# Reading an Antibody Interface on a DUF86 Protein

## The target and its site

The target is a DUF86 domain-containing protein from bacteria; the sequence shown may be one domain of it.

Target sequence: MPRNEDAIRLRHMLEAARAARGYVGSKTREDFFKDNQCRDAVVRCIEVIGEAASRLSQECQTEFPQIPWKNIISMRNRLIHAYYDINIDTVWSTVTEDLPPLITELEKIL

The binder is an antibody Fv, a VH domain paired with a VL domain, each numbered sequentially along its own chain.

Starting design: VH: EVQLLESGGGLVQPGGSLRLSCAASGFTRSILSSSWVRQAPGKGLEWVSAILESAGFIYYADSVKGRFTISRDNSKNTLYLQMNSLRAEDTAVYYCAKKVDRIYYWGQGTLVTVSS VL: DIQMTQSPSSLSASVGDRVTITCRASQSIGTKLNWYQQKPGKAPKLLIYAASSLQSGVPSRFSGSGSGTDFTLTISSLQPEDFATYYCQQSASYPIMTFGQGTKVEIK

Structure prediction before any mutation:
């Protein structure tokens, strides 16, 4: 059982991941590439996920090693190009490939 | 040209270990996941393990959990399967499969035989 | 866990026959079902994805149908190169790949 502080952070991650998935909905990749508002909302959710994960105790991260914590914490950093521009392809792959398994694992914990 | 080449198969006694490798080349688009699928002689396909390439989530079939370890070395474009505590029922051809978009690319397999 | 059951396990057919293979999932998987062909000593080859979509380069005599729990692969006129084993595979729990037991199509 996670401690109360860690449980709060895990719930924030889960809620943000679900929100990001909801914003994408049934959009195709082409739809997503044209929708600046959706992309910005998804990026914000990814920032919330990374920040909440970074505040988890080392004990919590060690207890749930099936989550690749280093990659989850750095998720936002992978979205930014060297010139601080958003990589739309990486946002798309993060929300479509990384968030579903993250949600699944968080649901098992909580 | 996309190519996957498995290696490391062979004959091993029960309780022994082997490490399988899958060298990848020719991929021009991002690999979404990498998987091991096995097929016992005369039997069907059985999924063994997978790694999601972006975040690194790892999955195992119940039959191998705790005994097999999937890993990768992205600098060498190589996927690994460390197989420990091998049993006779692990005897199979082991395929490497990698997903790009909706397509799995498959290697030709490497045979693992576990017998006395 | 999602279980996939194929029927029949084997069948004998002649060139030109219509062949039907069925696959049942233990729970709804929507249209997240693939069909593969495998010849002896070779890796599986994708035929149909998303239950009914024909993969590029696959002859039009192959077709897939179904959704939810019941799925069908049809070969409208069997050709000599179609004698092989066919597998359904669910992708609803991707990256987990659950295969049916296979259907061996043999020459009569």
């Amino acid at each position: 059982m996670p401690r109360n502080e860690d449980a709060i952070r895990l719930r924030h991650m889960l809620e943000a991941a679900r929100a990001a998935r909801g914003y994408v909905g049934s959009k195709t990749r082409e739809d997503f590439f044209k929708d600046n508002q959706c992309r910005d909302a998804v990026v914000r959710c990814i920032e919330v996920i990374g920040e909440a994960a970074s505040r988890l105790s080392q004990e919590c991260q060690t207890e749930f090693p099936q989550i690749p914590w280093k990659n989850i914490i750095s998720m936002r950093n992978r979205l930014i190009h060297a010139y601080y521009d958003i990589n739309i392809d990486t946002v798309w792959s993060t929300v479509t490939e990384d968030l579903p398994p993250l949600i699944t694992e968080l649901e098992k914990i909580l | 040209e996309v190519q996957l080449l498995e290696s490391g198969g062979g004959l091993v006694q029960p309780g022994g270990s082997l490490r399988l490798s899958c060298a990848a080349s020719g991929f021009t688009r991002s690999i979404l996941s990498s998987s091991w699928v096995r097929q016992a002689p005369g039997k069907g396909l059985e999924w063994v393990s997978a790694i999601l390439e972006s975040a690194g989530f790892i999955y195992y079939a119940d039959s191998v959990k705790g005994r097999f370890t999937i890993s990768r070395d992205n600098s060498k474009n190589t996927l690994y399967l460390q197989m420990n505590s091998l049993r006779a029922e692990d005897t199979a051809v082991y395929y490497c499969a990698k997903k790009v978009d909706r397509i799995y690319y498959w290697g030709q397999g490497t045979l693992v035989t576990v017998s006395s | 866990d999602i279980q996939m059951t194929q029927s029949p396990s084997s069948l004998s057919a002649s060139v030109g026959d219509r062949v039907t293979i069925t696959c049942r999932a233990s729970q709804s998987i929507g249209t997240k079902l693939n069909w593969y062909q495998q010849k002896p000593g070779k890796a599986p080859k994708l035929l149909i994805y998303a239950a009914s979509s024909l993969q590029s380069g696959v002859p039009s005599r192959f077709s897939g149908s179904g959704s939810g729990t019941d799925f069908t692969l049809t070969i409208s006129s069997l050709q000599p190169e179609d004698f092989a084993t066919y597998y359904c595979q669910q992708s609803a729990s991707y990256p987990i790949m659950t295969f049916g037991q296979g259907t061996k199509v043999e020459i009569k």

Structures and binding outcomes alike are computed here; nothing has been measured.

The site lies mostly on helices. It mixes greasy residues (Ile72, Met75, Leu99, Pro101, Leu102) with acidic ones (Asp89, Glu97, Asp98), and a loop adds Ile67 and Pro68. In the starting model, VH does the work. Leu32 in CDR-H1 rests against target Glu97. In CDR-H2, Leu52 meets target Pro101, Ser54 hydrogen-bonds to target Asp98, and Phe57 sits among target Ile67, Pro68, Ile72, Pro101 and Leu102. The backbone of VH Ala55 hydrogen-bonds to target Asn71 and Asp98.

Each mutant below is compared with the template, the best design so far.

## CDR-H1 and the middle of CDR-H2

What happens when VH Ser30Gly + Ala55Phe go into the starting design?

Prediction: the effect is strongly positive, and this mutant becomes the template. Position 30 has no lasting target contact before or after. At 55 the backbone hydrogen bonds stay, while the new ring reaches target Ile72, Met75, Thr94, Asp98 and Leu99. VH Arg29 also gains a salt bridge with target Asp89, though Leu32 and Leu52 lose their contacts. The greasy ring probably suits its greasy neighbors, but the two replacements share the credit.

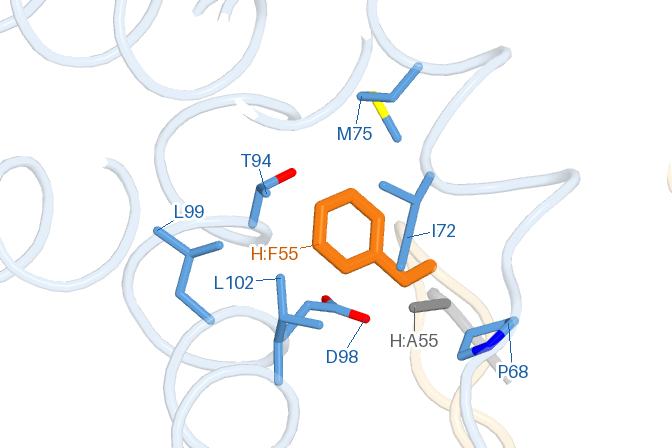
VH Ala55Phe near target Ile72, Met75, Thr94, Asp98 and Leu99, with the old side chain gray, the new one orange and target residues blue. Only one of the repeated predictions is pictured each time, with dashes for its possible hydrogen bonds; some don't hold up in repeat predictions, and the text doesn't count them.

Does the site accept less bulk in VH and less polarity in VL, with VH Phe55Val + VL Tyr94Phe?

Prediction: this mutant is far less likely to bind, by the model, and the template stays. VH Phe55 had its broad greasy contact, and VL Tyr94 in CDR-L3 both touched and hydrogen-bonded to target Glu97. The new complex is not modelled with confidence, so its contacts cannot be read. Val is smaller than Phe, and Phe lacks the hydroxyl of Tyr; either loss may matter.

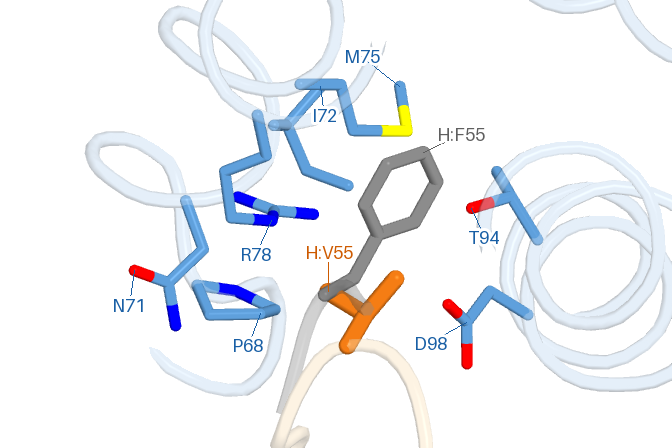
VH Phe55Val with target Asn71, Ile72, Met75, Thr94 and Asp98.

## Where CDR-H2 meets the prolines

Can a larger aromatic work at the end of CDR-H2, with VH Gly56Ser + Phe57Trp?

Prediction: computed binding hardly moves, and the template stays. Residue 56 makes only light contact either way. Trp57 keeps the Phe contacts with target Pro68, Pro101 and Leu102, then adds Asp98 and Glu105, and its side chain hydrogen-bonds to the backbone of Asp98. The contacts do not explain why these additions bring no gain; evidently a bulky aromatic is at least tolerated here alongside Ser56.

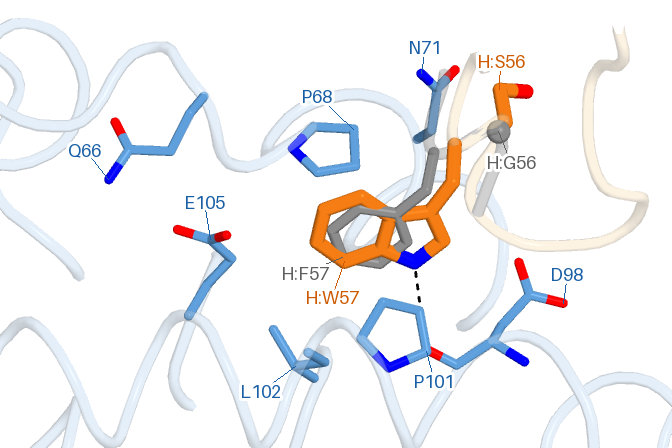
VH Gly56Ser and Phe57Trp with target Pro68, Asn71, Asp98, Pro101, Leu102 and Glu105.

What if the charge at 29 is kept but the ring at 57 is not, with VH Arg29Lys + Phe57Leu?

Prediction: computed binding goes down by a large margin, so the template is unchanged. Arg29 had its salt bridge with target Asp89, and Phe57 its place against Pro68, Pro101 and Leu102. The model gives no reliable picture of the replacements. Leu offers less surface than an aromatic ring, which may be part of the loss, but the pair cannot be separated.

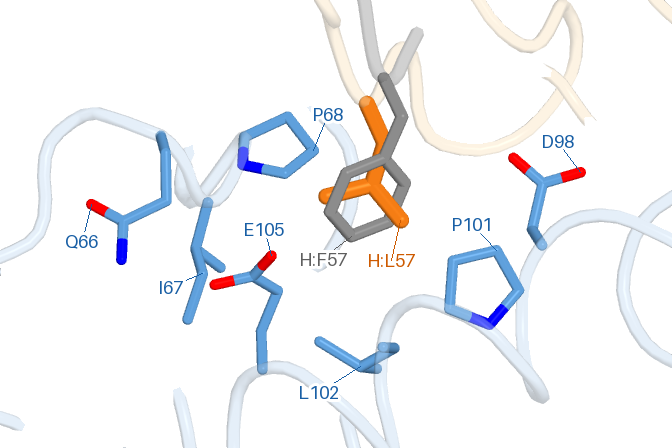
VH Phe57Leu with target Pro68, Asp98, Pro101 and Leu102.

Could an acid replace the greasy residue at the start of CDR-H2, with VH Leu52Asp?

Prediction: the effect is strongly negative, and the template holds. Leu52 only grazes target Glu97, Asp98 and Pro101, and the mutant's pose is too uncertain to read. Still, a negative charge placed near two target acids would likely be repelled.

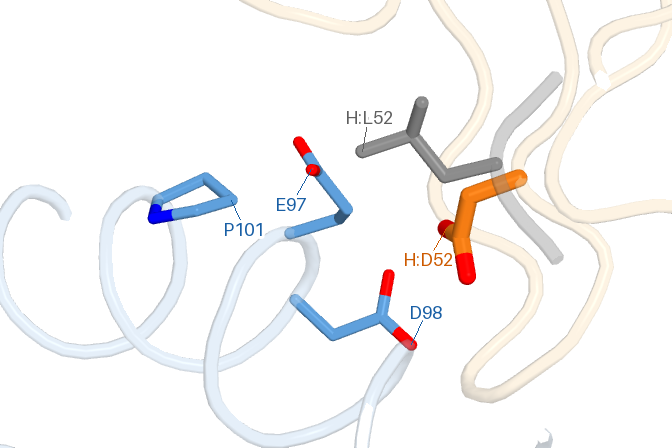
VH Leu52Asp with target Glu97, Asp98 and Pro101.

## The acidic helix and its greasy neighbors

Will a branched greasy residue do at 55 if a charge is also removed from CDR-H3, with VH Phe55Ile + Asp101Asn?

Prediction: much less likely to bind, by the model; the template is kept. Ile55 keeps the backbone hydrogen bonds and touches target Pro68, Ile72, Met75 and Asp98, but Thr94 and Leu99 are lost. VH Asp101 was lightly in contact with target Arg29, and Asn101 is not. Elsewhere, VH Ser33 loses its hydrogen bond to target Glu97. Ile's smaller surface may contribute, though the charge change could too.

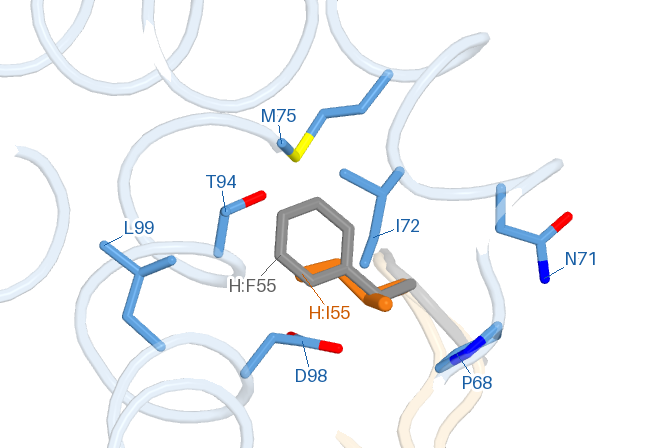
VH Phe55Ile with target Asn71, Ile72, Met75, Thr94, Asp98 and Leu99.

Can extra hydrogen bonding make up for a trimmed side chain, with VH Leu52Ala + Ser54Asn?

Prediction: the effect is plainly negative, and the template remains. Ala52 touches target Glu97 only. Ser54 had hydrogen bonds to target Thr94 and Asp98; Asn54 bonds to Ser93, Thr94, Asp98 and the backbone of Thr90, and also meets Met75. Meanwhile VH Arg29 gives up its salt bridge with target Asp89. Ala's smaller greasy surface may be one cost, but the pair hides each share.

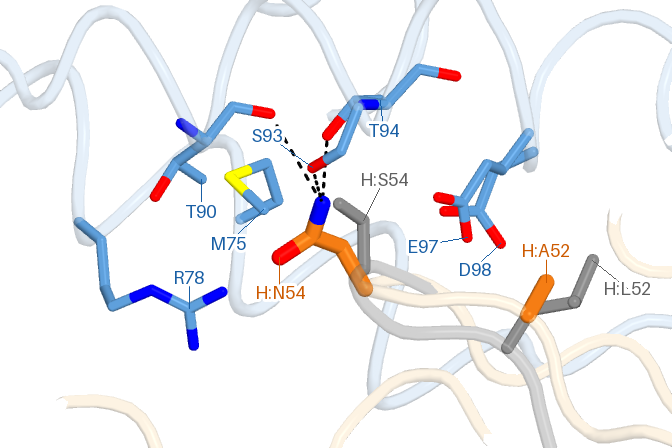
VH Leu52Ala and Ser54Asn with target Met75, Thr90, Ser93, Thr94, Glu97 and Asp98.

How does Asn54 fare beside a more polar ring, with VH Ser54Asn + Phe57Tyr?

Prediction: computed binding goes down sharply; the template does not change. Asn54 again meets target Met75 and hydrogen-bonds to Ser93, Thr94 and Asp98. Tyr57 touches the same Pro68, Pro101 and Leu102 as Phe did, and the Arg29 salt bridge with target Asp89 is lost again. Tyr's added hydroxyl may sit poorly in greasy surroundings, but the contacts do not account for so large a drop.

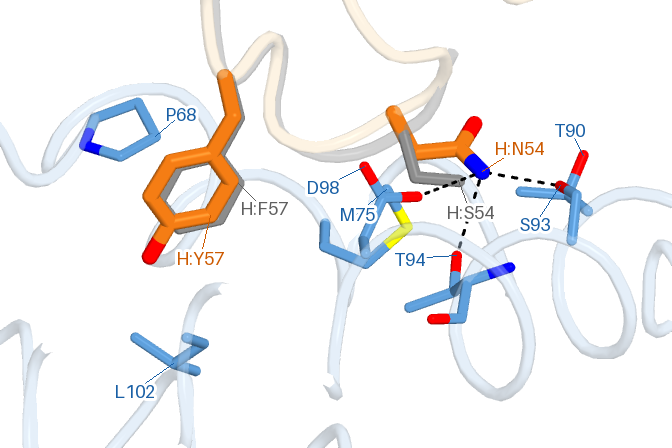
VH Ser54Asn and Phe57Tyr with target Pro68, Met75, Ser93, Thr94, Asp98 and Leu102.

Is there room for the largest aromatic at 55, with VH Phe55Trp?

Prediction: the model sees almost no difference, so the template stays. Trp55 keeps the backbone hydrogen bonds and all the Phe contacts, adding target Ile49, Asn71 and Leu102. In exchange, VH Arg29 loses its salt bridge with target Asp89 and Ser33 its hydrogen bond to Glu97. These gains and losses may roughly cancel.

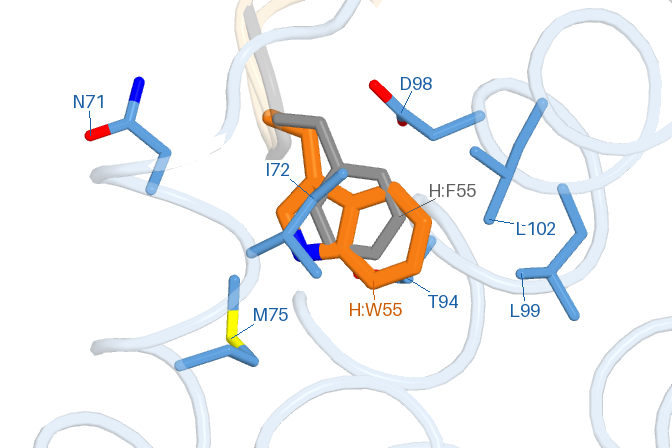
VH Phe55Trp with target Asn71, Ile72, Met75, Thr94, Asp98, Leu99 and Leu102.

## CDR-H1 position 32 and CDR-L3 position 94

What does a longer, unbranched side chain do in CDR-H1, with VH Leu32Met?

Prediction: the effect is positive, and this mutant becomes the template. Leu32 had no lasting contact in the previous template, whereas Met32 lies against target Ser93 and Glu97. The backbone of VH Gly30 now hydrogen-bonds to target Asp89, and Leu52 meets Asp98. Hydrogen bonds from VH Ser33 and Glu53 disappear. Met's length and flexibility may help it reach the helix.

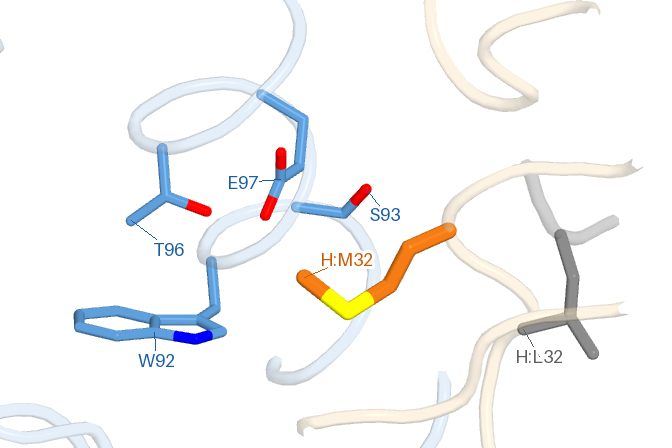
VH Leu32Met with target Trp92, Ser93, Thr96 and Glu97, the old binder laid onto the new pose.

What if position 32 goes back and position 55 loses its side chain, with VH Met32Leu + Phe55Gly?

Prediction: far less likely to bind, by the model; the template is retained. Leu32 again finds no lasting contact, and Gly55 merely grazes target Asn71. The whole pose shifts, and the Gly30 backbone bond to target Asp89 goes. Removing the ring takes away a large greasy surface, a likely cause, though the reversal at 32 may add to it.

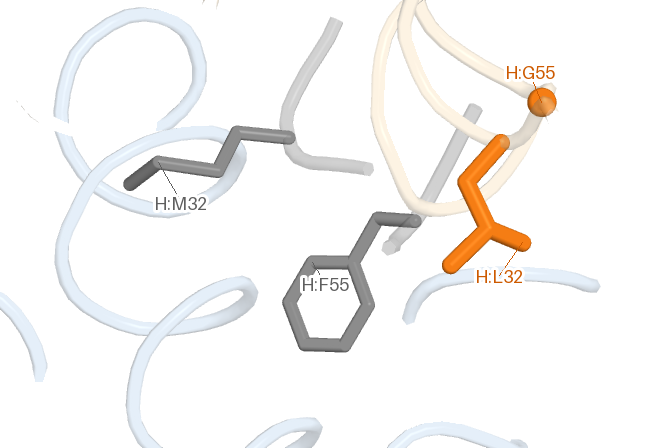
VH Met32Leu and Phe55Gly, the old binder laid onto the new pose, with no target residue close enough to be drawn.

How do a branched residue in VH and a small polar one in VL work together, with VH Met32Ile + VL Tyr94Asn?

Prediction: computed binding goes up, and this mutant is the new template. Ile32 keeps the contacts with target Ser93 and Glu97. VL Tyr94 had been touching Glu97, and Asn94 hydrogen-bonds to it. VH Leu52 now also reaches Glu97, Ser54 bonds to Ser93, and Phe55 meets Leu102, while VH Lys99 loses a salt bridge with Glu97. A polar group facing an acid is a sensible match, but the pair shares the credit.

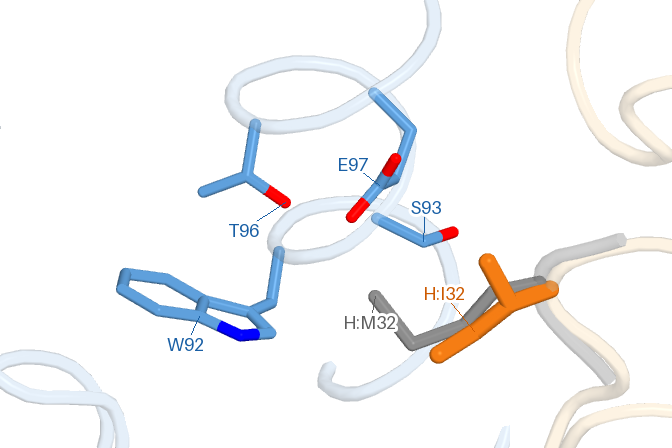
VH Met32Ile with target Trp92, Ser93, Thr96 and Glu97.

## CDR-H2 against the improved CDR-H1

Can position 55 carry a negative charge, with VH Phe55Asp?

Prediction: the effect is strongly negative, and the template stands. Phe55 touched target Ile72, Met75, Thr94, Asp98, Leu99 and Leu102. In the mutant the binder takes a different pose, where Asp55 forms a salt bridge with target Arg21. A charged side chain is probably a poor fit for the greasy patch that Phe filled.

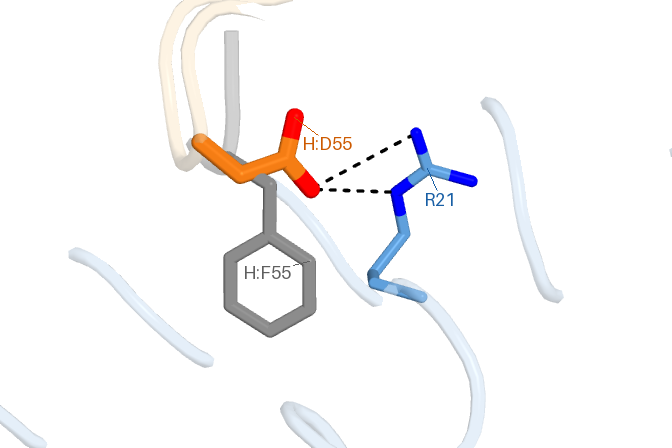
VH Phe55Asp with target Arg21, the old binder laid onto the new pose.

Does a positive charge in VL help beside Tyr57, with VH Phe57Tyr + VL Asn94Lys?

Prediction: computed binding falls a long way, so the template is unchanged. Tyr57 keeps contact with target Pro68, Pro101 and Leu102. Lys94 swaps Asn's hydrogen bond to target Glu97 for a salt bridge, yet VH Phe55 loses Leu102. Opposite charges should attract, so the contacts leave the size of this drop unexplained; Tyr's extra polarity may be involved.

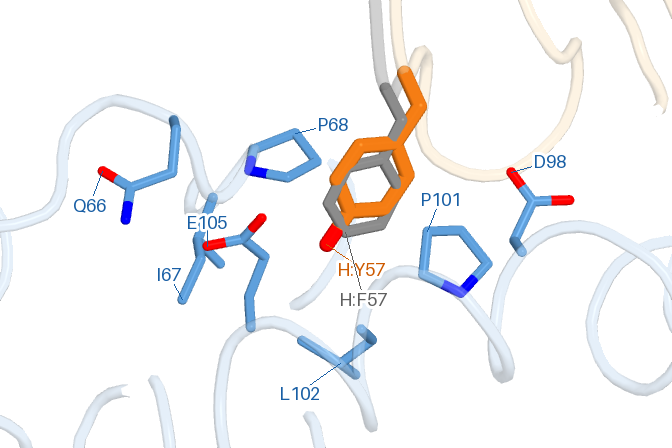
VH Phe57Tyr with target Ile67, Pro68, Asp98, Pro101 and Leu102.

Is there space for a long charged side chain at 56, with VH Gly56Lys?

Prediction: less likely to bind, by the model, and the template is kept. Gly56 made light contact with target Pro68, Asn71 and Asp98; Lys56 rests on Asn71. Next door, Phe55 loses its backbone hydrogen bond to Asn71 and its contact with Leu102. The bulk of Lys may disturb that neighbor.

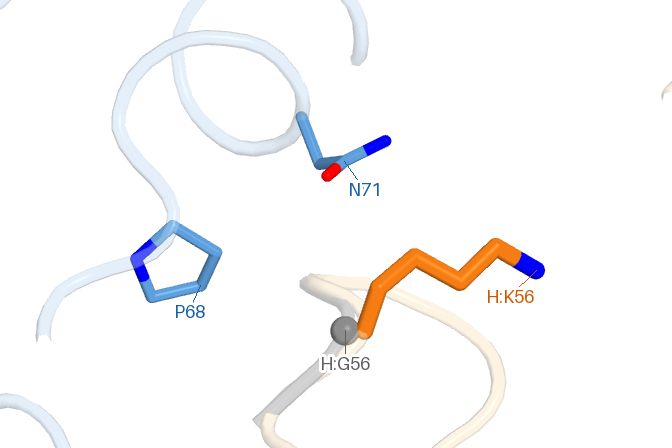
VH Gly56Lys with target Pro68 and Asn71.

What follows from reshaping two greasy positions at once, with VH Ile32Leu + Leu52Ala?

Prediction: the effect is strongly negative; the template remains. Leu32 loses the contacts with target Ser93 and Glu97, and Ala52 keeps Glu97 but not Asp98. The backbone bonds from VH Gly30 to target Asp89 and from Ser54 to Arg78 also go, despite a new hydrogen bond from VH Arg29 to target Asn87. Lost greasy contact is a plausible reason, with the shares unknown.

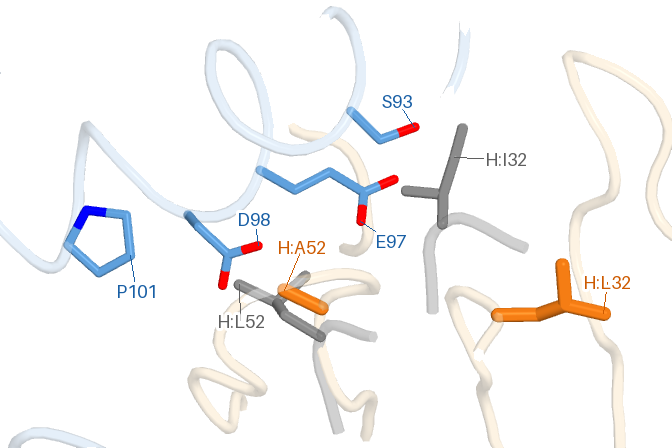
VH Ile32Leu and Leu52Ala with target Ser93, Glu97, Asp98 and Pro101.

Would a greasy side chain serve better than a small polar one at 54, with VH Ser54Ile?

Prediction: computed binding goes down, and the template stays. Ser54 hydrogen-bonds to target Ser93 and Thr94, and its backbone to Arg78. Ile54 touches Ser93, Thr94 and Asp98 but makes none of those bonds. Its side chain cannot hydrogen-bond, which probably costs something among these polar partners.

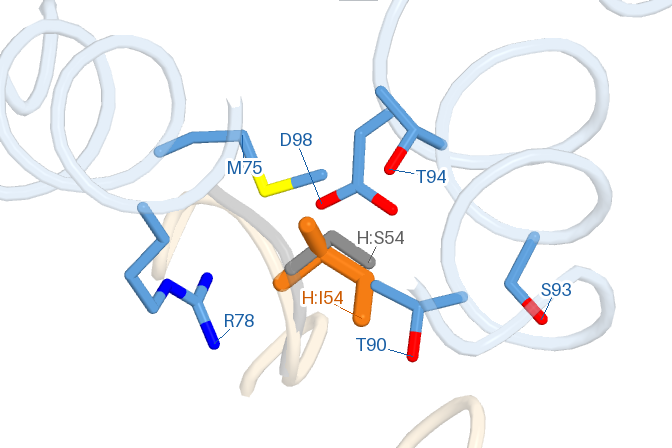
VH Ser54Ile with target Arg78, Ser93, Thr94 and Asp98.

## The best design

The best design by prediction is the mutant that brought in VH Ile32 and VL Asn94. Against the start it carries VH Ser30Gly + Leu32Ile + Ala55Phe and VL Tyr94Asn, and its predicted gain is large.

Final design: VH: EVQLLESGGGLVQPGGSLRLSCAASGFTRGIISSSWVRQAPGKGLEWVSAILESFGFIYYADSVKGRFTISRDNSKNTLYLQMNSLRAEDTAVYYCAKKVDRIYYWGQGTLVTVSS VL: DIQMTQSPSSLSASVGDRVTITCRASQSIGTKLNWYQQKPGKAPKLLIYAASSLQSGVPSRFSGSGSGTDFTLTISSLQPEDFATYYCQQSASNPIMTFGQGTKVEIK

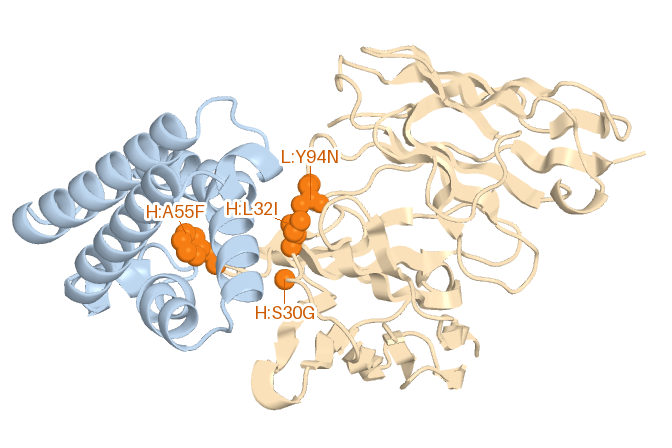
The whole final complex, target pale blue and binder pale orange, with the side chains that differ from the start as orange spheres.

## What this target wants from a binder

The predictions favor a VH-led interface built around CDR-H2. Position 55 wants a large aromatic: Phe and Trp score alike, Asp alone is far worse, and Val, Ile and Gly each appear in losing pairs. Position 57 also favors a bulky aromatic against target Pro68, Pro101 and Leu102. Trp holds level alongside Ser56, while Leu and Tyr occur only in losing pairs, so the case against them is less certain.

Around these rings, Leu suits position 52: Asp is harmful alone, and Ala loses in both pairs tried. Position 54 favors small, polar Ser; Ile loses alone and Asn in pairs. Gly is the safe choice at 56, where Lys loses.

In CDR-H1, position 32 wants a greasy side chain that reaches target Ser93 and Glu97. Met does better than Leu, and Ile belongs to a winning pair. Arg29 can pair with target Asp89, but its one replacement, Lys, was tested only alongside a change at 57. In VL, position 94 seems to favor a small polar residue facing target Glu97, a lesson drawn entirely from pairs.

Above all, avoid acids at VH 52 and 55, and avoid trading away the ring at 55. New contacts alone are a poor guide: several mutants gain hydrogen bonds or a salt bridge and are still predicted to bind less well.